Designing a nanobody against a surface-adhesin protein E-like target

The target is a surface-adhesin protein E-like domain-containing protein from a Candidatus Manganitrophaceae bacterium. The site spans several strands and their neighbouring helices and loops, mixing hydrophobic and charged side chains.

Target sequence: MYTKIILGLFSLFLLMPAQGHANESNWLLFGEEKLFDHYYDENNFIRNEENVIGVWIKVVPKTQEAIDSLLESRRLRAFQMDGYKDYQFTVSAIEIDCTNKTRAMMESRDYGKLGRVLDKVGAVTRNPRPINPNDHPYAFYLKILCKKHPK

The binder is a 122-residue nanobody, starting from this sequence: QVQLAESGGGLVQAGGSLRLSCAASGRTSSLFYMGWFRQAPGKERDFVAGIRLDVGNTYYADSVKGRFTITRDNYKNTLYLQMDSLKPEDTAVYYCKGEDDFDVFGPPYEVWGQGTLVTVSS

Computed backbone of the complex, before any changes:
């Protein structure tokens, strides 16, 4: 009765945060900016019947200034800095509701050299937020990634 | 979105204790980090203590370790700072900060309270 509607939402949580990567990754470039390149993992891309996609996105800083900005933000919050001299890129698990234009960040991992995970931030609860037209980079993600599995 | 309101500041003698509160209201489930910062007259705002809400880890500036304790009551959506063994150099306006969602490649969206004054007399 009321439980069936709630279970549909929980199914997306189980698919994204529990696995890490179910298949070997294949990173495809889909966005180029002055400071960052954006890749998605085509082998771990899912879409449910409600037009919600689950995707892993890798973002690679292209300049030392982009890296230094991230490092300074961490330092100002007194987050641990172990291994961050070797920081390379960040990989995030994101759910995008292509119909209602919302996104939810499920997990973010910072990687260093040799595949070392430097830090991991996971969502306490699923927290969808609207994607507004000026909401960089999520408006761009919505526009590009929602087309990848047309119904 | 999220609003923060501090309380509990006041005048206390050196060696004394105070407990600050930061009540969070609005869309509080989006918060992944909350913290306390302080600003003494003529100085920049400095980090005091913080808590990662996703994993529960706490962080402290060296100057307050062992004296201050940060905690959160999830039911009341309230962040606390227990301040013990207070010193005159702890005198400052104390601000509560919430970080609402995280941006991988820039500062997260952040919200601040209006601040509460703590004065520690010698």
């Amino acid at each position: 009765m009321y439980t069936k509607i709630i279970l549909g939402l929980f199914s997306l949580f189980l698919l994204m945060p529990a696995q890490g990567h179910a298949n070997e990754s294949n990173w495809l470039l889909f966005g180029e900016e002055k400071l960052f390149d954006h890749y998605y993992d085509e082998n771990n891309f899912i879409r449910n019947e409600e037009n919600v996609i689950g995707v892993w996105i890798k973002v690679v800083p292209k300049t030392q200034e982009a890296i230094d900005s991230l490092l300074e933000s961490r330092r100002l919050r007194a987050f641990q800095m172990d291994g961050y001299k070797d920081y390379q890129f960040t990989v995030s698990a994101i759910e995008i509701d292509c119909t209602n234009k919302t996104r939810a960040m499920m997990e973010s991992r910072d990687y260093g050299k040799l595949g070392r995970v430097l830090d991991k931030v996971g969502a306490v609860t699923r927290n969808p937020r609207p994607i507004n037209p000026n909401d960089h980079p999520y408006a761009f993600y919505l526009k590009i990634l929602c087309k990848k599995h047309p119904k | 979105q999220v609003q923060l309101a501090e309380s509990g500041g006041g005048l206390v003698q050196a060696g004394g204790s105070l407990r600050l509160s930061c009540a969070a209201s609005g869309r509080t489930s989006s918060l992944f980090y909350m913290g306390w910062f302080r600003q003494a007259p003529g100085k920049e705002r400095d980090f005091v203590a913080g808590i990662r809400l996703d994993v529960g880890n706490t962080y402290y500036a060296d100057s307050v370790k062992g004296r201050f304790t940060i905690t959160r009551d999830n039911y009341k959506n309230t962040l606390y700072l227990q301040m013990d063994s207070l010193k005159p150099e702890d005198t400052a306006v104390y601000y509560c900060k919430g970080e609402d969602d995280f941006d991988v490649f820039g500062p997260p969206y952040e919200v601040w309270g209006q601040g509460t004054l703590v004065t520690v007399s010698s």

All structures and binding outcomes here are computed predictions, untested by experiment. Residues are numbered sequentially along each chain, without an antibody numbering scheme. Each candidate is built on and compared with the parent sequence, meaning the best design so far.

1. Will Arg52Lys let the binder engage the target more strongly? No, it is predicted to bind less strongly. In the binder's CDR2 loop, Arg52 rests against target Phe79, forms a salt bridge with Asp119 and hydrogen-bonds to the backbone of Lys120. With lysine, no reliable bound arrangement emerges. Positive charge alone seems insufficient, perhaps because lysine lacks arginine's flat guanidinium group and its wider hydrogen-bonding reach.

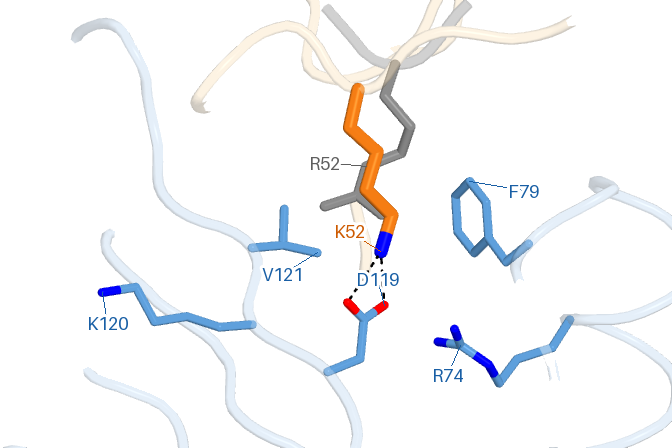
Arg52Lys near target Phe79, Asp119 and Lys120, with the old side chain gray, the new one orange and target residues blue. Here and below, any dashes link polar atoms that lie close in one sampled model; a bond that most other predictions lack is treated as absent in the text.

2. Is Asp100His worth synthesizing for tighter binding? Probably not; predicted binding looks unchanged, and the parent sequence stays. Asp100 in CDR3 forms a salt bridge with target Arg129, whereas histidine only grazes Asn127 and Arg129. This particular charge pair therefore appears dispensable.

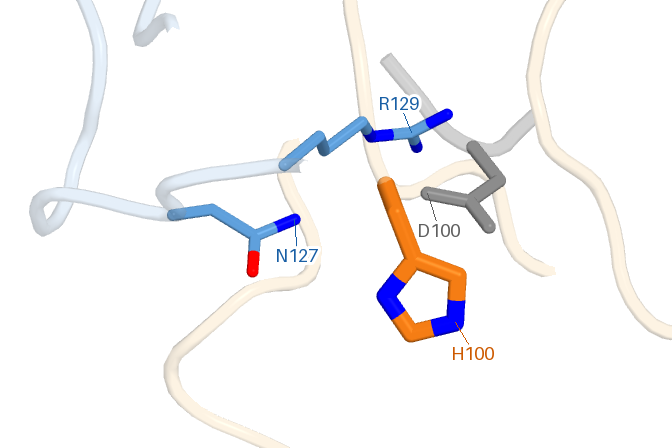
Asp100His beside target Asn127 and Arg129.

3. How do Ser30Tyr, Tyr59Pro and Asp100His together affect the bound state? Its modelled stability is about the same, so none is kept. Tyr30 in CDR1 lies against target Asn127, which serine hardly reaches, although binder Arg27 loses its hydrogen bond there. Pro59 in CDR2 keeps contact with target Ala78 but gives up Phe79, and His100 again lacks the salt bridge. Gains and losses may cancel.

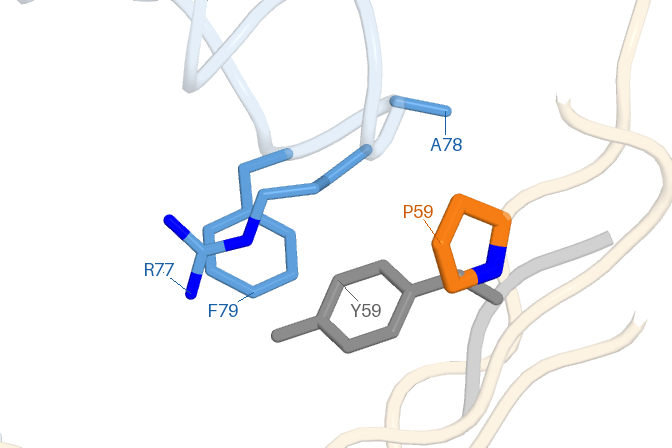
Tyr59Pro beside target Arg77, Ala78 and Phe79.

4. What impact do Phe32Leu and Phe102Tyr have on binding strength? Computed strength is essentially unaffected, and neither is carried forward. In CDR1, Leu32 brushes more of the surface around target Val121 than phenylalanine does, but still only lightly. In CDR3, Phe102 sits against target Met105, Ser108 and Val121, while tyrosine retains only Val121. Its added hydroxyl finds no evident partner.

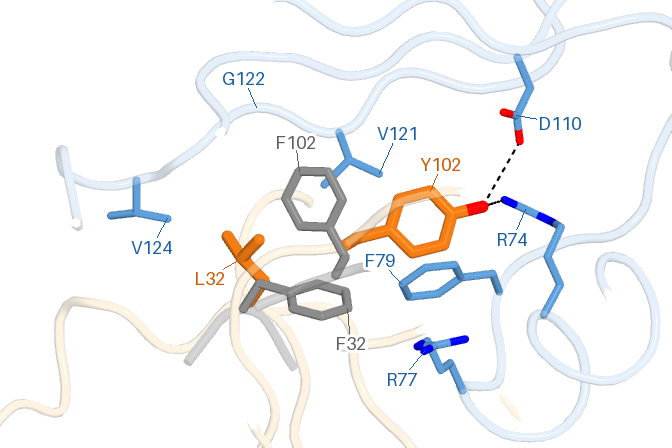
Phe102Tyr and Phe32Leu, with target residues including Phe79, Val121 and Val124.

5. Is a colleague right that a candidate with Ser29Asp, Ser30Tyr and Phe102Trp binds more poorly? No, it is predicted to bind more strongly and becomes the parent sequence. Trp102 keeps phenylalanine's contacts, spreads onto target Met106, Glu107, Gly122 and Ala123, and hydrogen-bonds to Ser108. A broad indole ring with an NH donor plausibly suits these strands. Binder Tyr30 gains packing against target Thr125 and Asn127, while Asp29, like serine, only skims Thr125. The substitutions arrive together, so none can take sole credit.

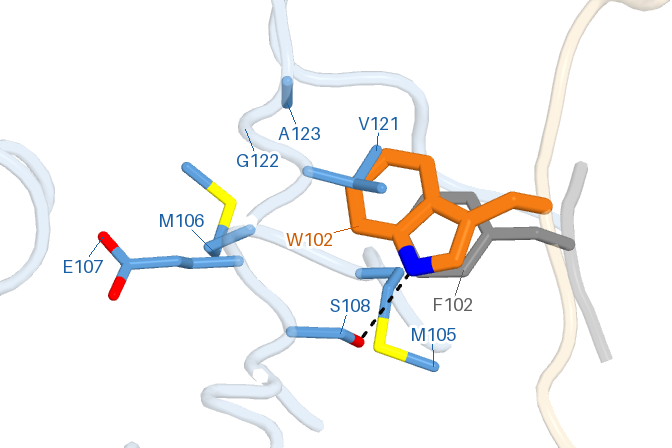
Phe102Trp among target Met105 to Ser108 and Val121 to Ala123.

6. What does Arg52Ala do to the binder's affinity? It lowers predicted affinity sharply. A methyl group cannot replace arginine's salt bridge to target Asp119 or its hydrogen bond to Lys120, and offers little surface to Phe79. The candidate has no dependable bound model, suggesting that arginine anchors the interface.

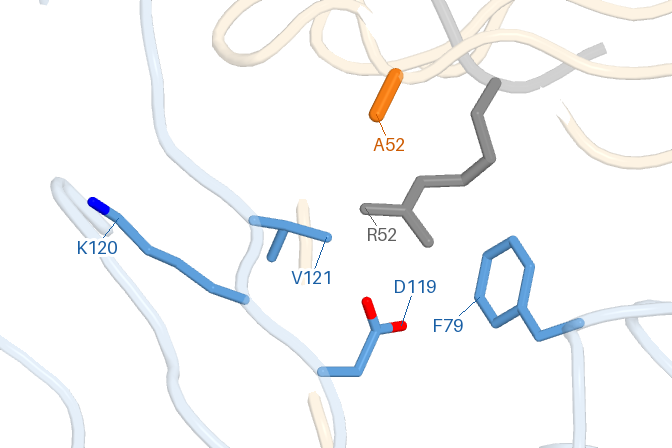
Arg52Ala near target Phe79, Asp119, Lys120 and Val121.

7. Will Arg52Val let the binder engage the target more strongly? No, much weaker binding is expected. Valine offers more hydrophobic bulk than alanine, but it is short and cannot make arginine's polar links to target Asp119 and Lys120. The binder again cannot be placed reliably, so a small nonpolar group seems no substitute.

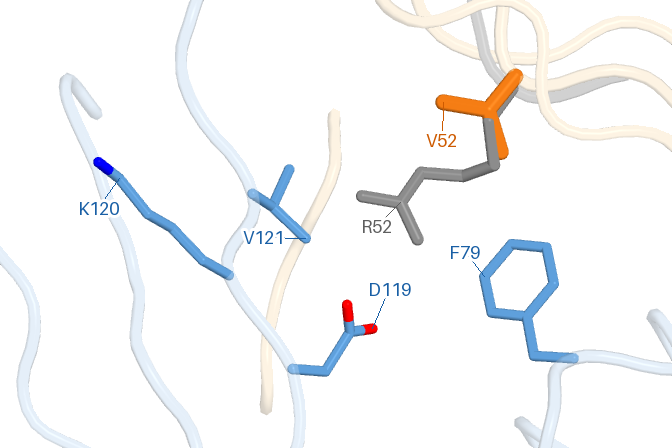
Arg52Val laid onto the parent's pose, near target Phe79, Asp119 and Lys120.

8. Is a candidate with Tyr30Asp and Tyr109Gln worth making for tighter binding? No, it is predicted to bind worse. Asp30 hydrogen-bonds to target Asn127 but gives up the ring's packing against Thr125 and Asn127. In CDR3, Tyr109 lies against target Arg129, whereas glutamine makes no lasting contact. Losing either aromatic surface could explain the decline.

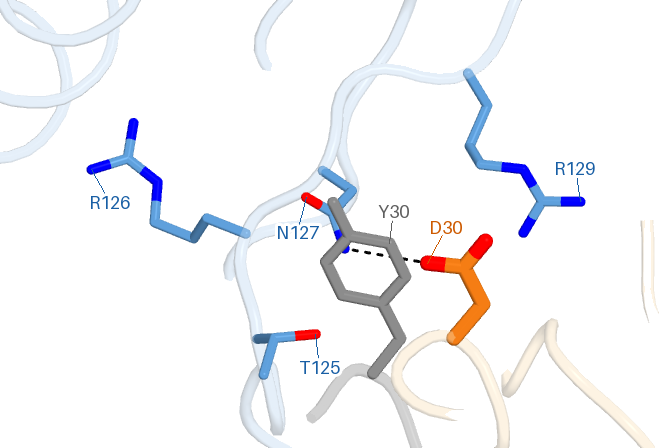
Tyr30Asp beside target Thr125, Arg126, Asn127 and Arg129.

9. How would you characterise the effect of Tyr59Glu on the bound state? The modelled complex is destabilised. Tyrosine covers target Ala78 and Phe79, while glutamate makes only glancing contact with Ala78 and Gln80. A carboxylate probably suits this nonpolar patch less well than tyrosine or the proline of candidate 3. Binder Trp102 also trades some strand contacts for target Arg77 and Phe79.

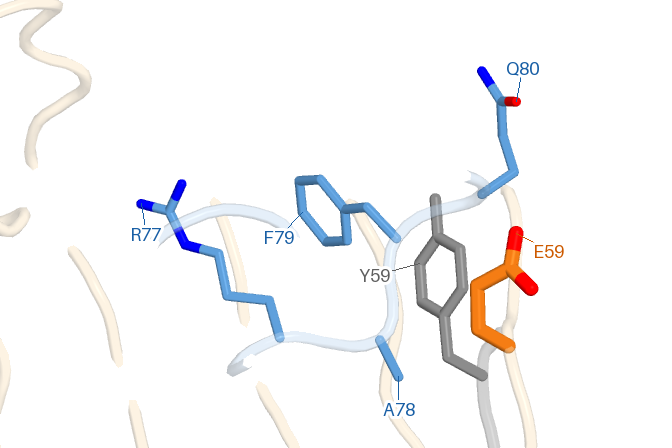
Tyr59Glu beside target Arg77, Ala78, Phe79 and Gln80.

10. What happens to binding strength with Tyr59Arg, Asp100Thr and Asp101Glu? Predicted strength decreases greatly. In the parent, Tyr59 covers target Ala78 and Phe79, Asp100 pairs with target Arg129, and Asp101 in CDR3 bridges target Arg103 and Arg129. The substitutions put charge at a nonpolar patch, remove one acid and lengthen another. Any of these might hurt, and without a trustworthy bound structure the cause stays open.

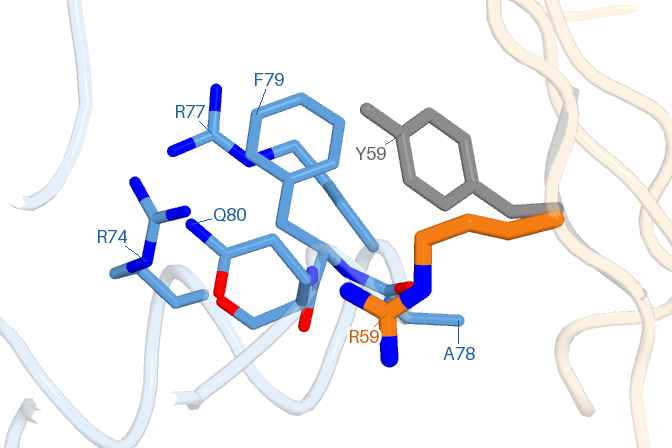
Tyr59Arg laid onto the parent's pose, near target Arg77, Ala78 and Phe79.

11. Is a colleague right that a candidate with Asp100Arg, Asp101Glu and Tyr109Gln binds more poorly? Yes, far more poorly in the prediction. All three original residues contact target Arg129, and the candidate finds no convincing placement. Arginine at binder position 100 could repel that target arginine. Asp101Glu is shared with candidate 10, which casts suspicion on the longer acid, but it is never tested alone.

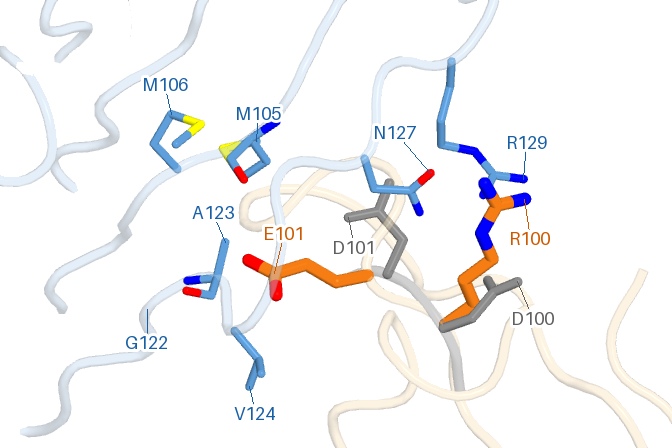
Asp101Glu and Asp100Arg laid onto the parent's pose, near target Met105, Asn127 and Arg129.

12. What do Tyr30Phe and Arg52Glu do to affinity? They lower computed affinity steeply. Phe30 preserves the ring that meets target Thr125 and Asn127, whereas Glu52 reverses the charge facing target Asp119. No reliable complex is available to inspect, but the earlier results at position 52 make the reversal the likelier cause.

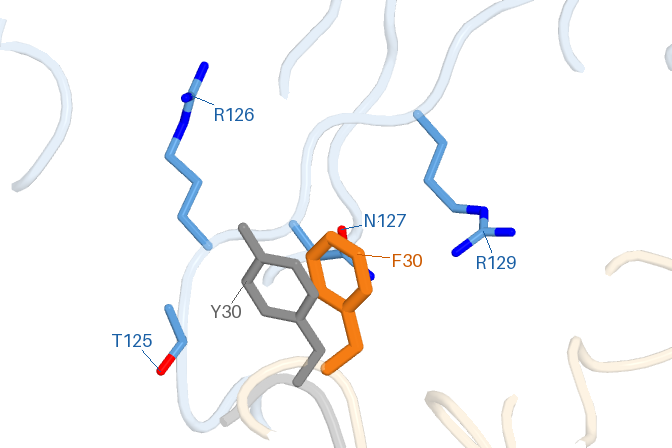
Tyr30Phe laid onto the parent's pose, near target Thr125 and Asn127.

13. Will Val104Gly let the binder engage the target more strongly? No, predicted binding weakens. Val104 in CDR3 nestles against target Thr90, while glycine only skirts Leu70 and Ser108. Binder Trp102 also loses packing against target Met106, Glu107 and Ser108, though it gains Phe79. Valine may both fill space and steady the loop that presents the tryptophan.

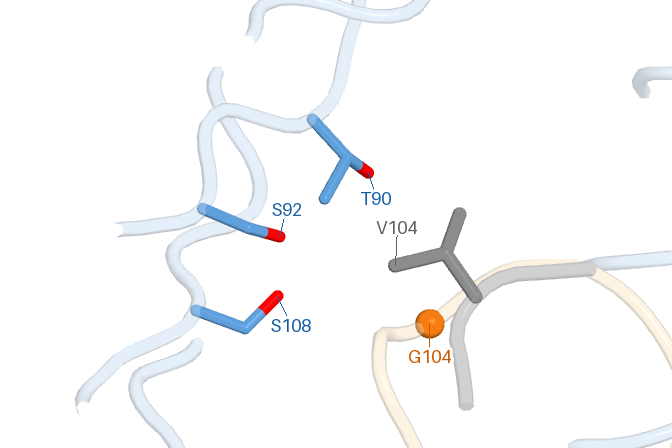
Val104Gly near target Thr90, Ser92 and Ser108.

14. Is Glu99Asp worth synthesizing for tighter binding? No, it is expected to bind worse. Either acid at this CDR3 position forms a salt bridge with target Arg77. That arginine loses contact with binder framework residue Phe47 and gains it with binder Pro108. The shorter acid may impose a less favourable geometry, but the contacts do not clearly explain the loss.

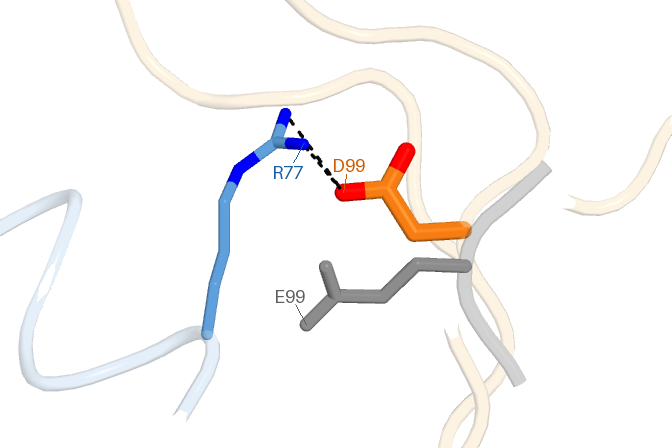
Glu99Asp beside target Arg77.

15. How does Tyr109Gln alone affect the bound state? The predicted complex is destabilised. Glutamine scarcely reaches target Arg129, and binder Asp101 loses both its packing and its salt bridge with that residue. The tyrosine ring may hold the arginine where the acid can meet it. This could also account for candidate 8, leaving the effect of Tyr30Asp uncertain.

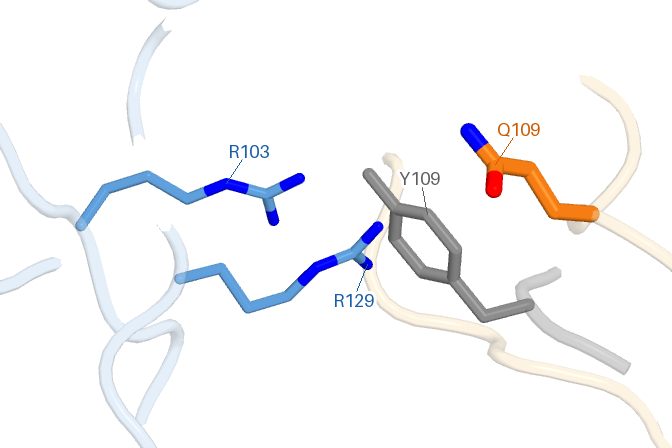
Tyr109Gln beside target Arg103 and Arg129.

16. What impact does Pro108Thr have on binding strength? Predicted strength increases, and this candidate becomes the parent sequence. Pro108 in CDR3 makes only slight contact with target Arg77, whereas threonine hydrogen-bonds to target Arg103. Binder Phe105 gains target Leu70 and loses His38, and binder Trp102 sheds some packing. The benefit may come from the new polar bond, from releasing proline's backbone constraint, or both.

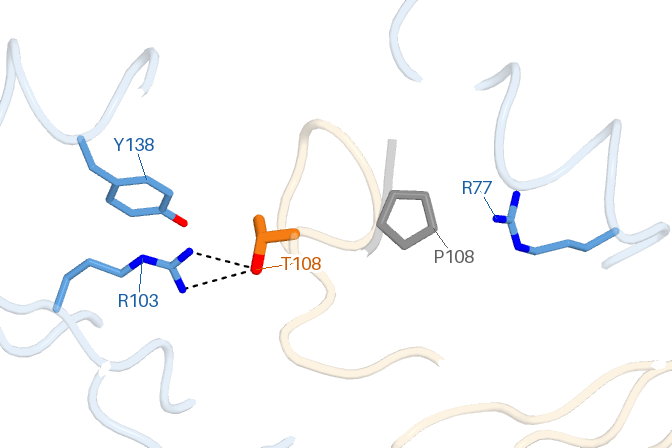
Pro108Thr near target Arg77, Arg103 and Tyr138.

17. Is a colleague right that a candidate with Phe32Trp and Asp103Gly binds more poorly? No, it is predicted to bind more strongly, and both substitutions are kept. The larger Trp32 retains target Val121 and also reaches Phe79. In CDR3, Gly103 gives up aspartate's packing against target Met105 and its hydrogen bond to Tyr138, yet binder Trp102 regains target Met106, Gly122 and the hydrogen bond to Ser108. Added aromatic surface and a more adaptable loop may each help, but their effects cannot be separated.

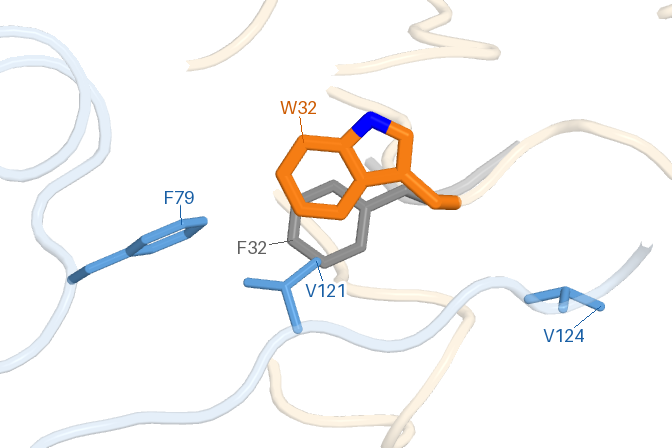
Phe32Trp near target Phe79, Val121 and Val124.

Candidate 17 is the best design overall, with far better predicted binding than the start and a confidently modelled interface. It carries Ser29Asp, Ser30Tyr, Phe32Trp, Phe102Trp, Asp103Gly and Pro108Thr.

Final sequence: QVQLAESGGGLVQAGGSLRLSCAASGRTDYLWYMGWFRQAPGKERDFVAGIRLDVGNTYYADSVKGRFTITRDNYKNTLYLQMDSLKPEDTAVYYCKGEDDWGVFGPTYEVWGQGTLVTVSS

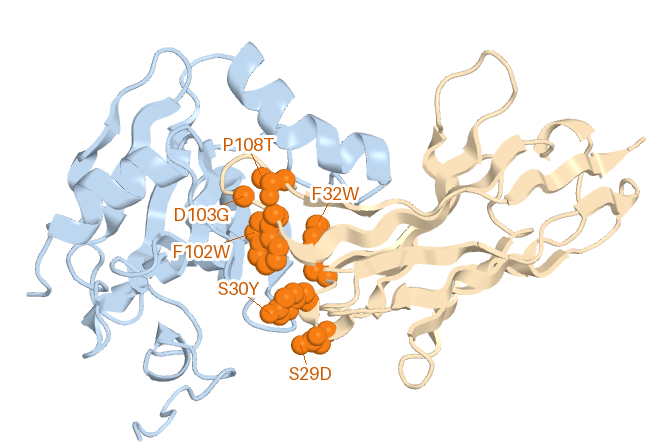
The final complex, with the target pale blue, the binder pale orange and side chains that differ from the start as orange spheres.

The predictions favor a binder with precisely placed charges: arginine at 52 for target Asp119 and the Lys120 backbone, glutamate at 99 for target Arg77, and probably aspartate at 101 for target Arg103. Binder position 100 tolerates histidine. Threonine is preferred to proline at 108, although its hydrogen bond is not evident in the final model.

They also favor broad aromatic and hydrophobic contact. On the binder, that means tyrosine at 59 for target Ala78 and Phe79, and tyrosine at 109 for target Arg129. Binder Val104 and Phe105 cover the patch around target Val59 and Pro137. Supported only in combinations are tryptophan at 102 across the target's strands, tryptophan at 32 against target Phe79 and Val121, tyrosine at 30 against target Thr125 and Asn127, aspartate at 29 and glycine at 103.

The predictions argue against replacing binder Arg52, even with lysine, and against shortening Glu99, placing a charge at 59, or exchanging Val104 for glycine or Tyr109 for glutamine. Changing both acids at 100 and 101 also looks risky. At this site, keeping a residue's charge is often not enough, because its length and shape appear to matter too.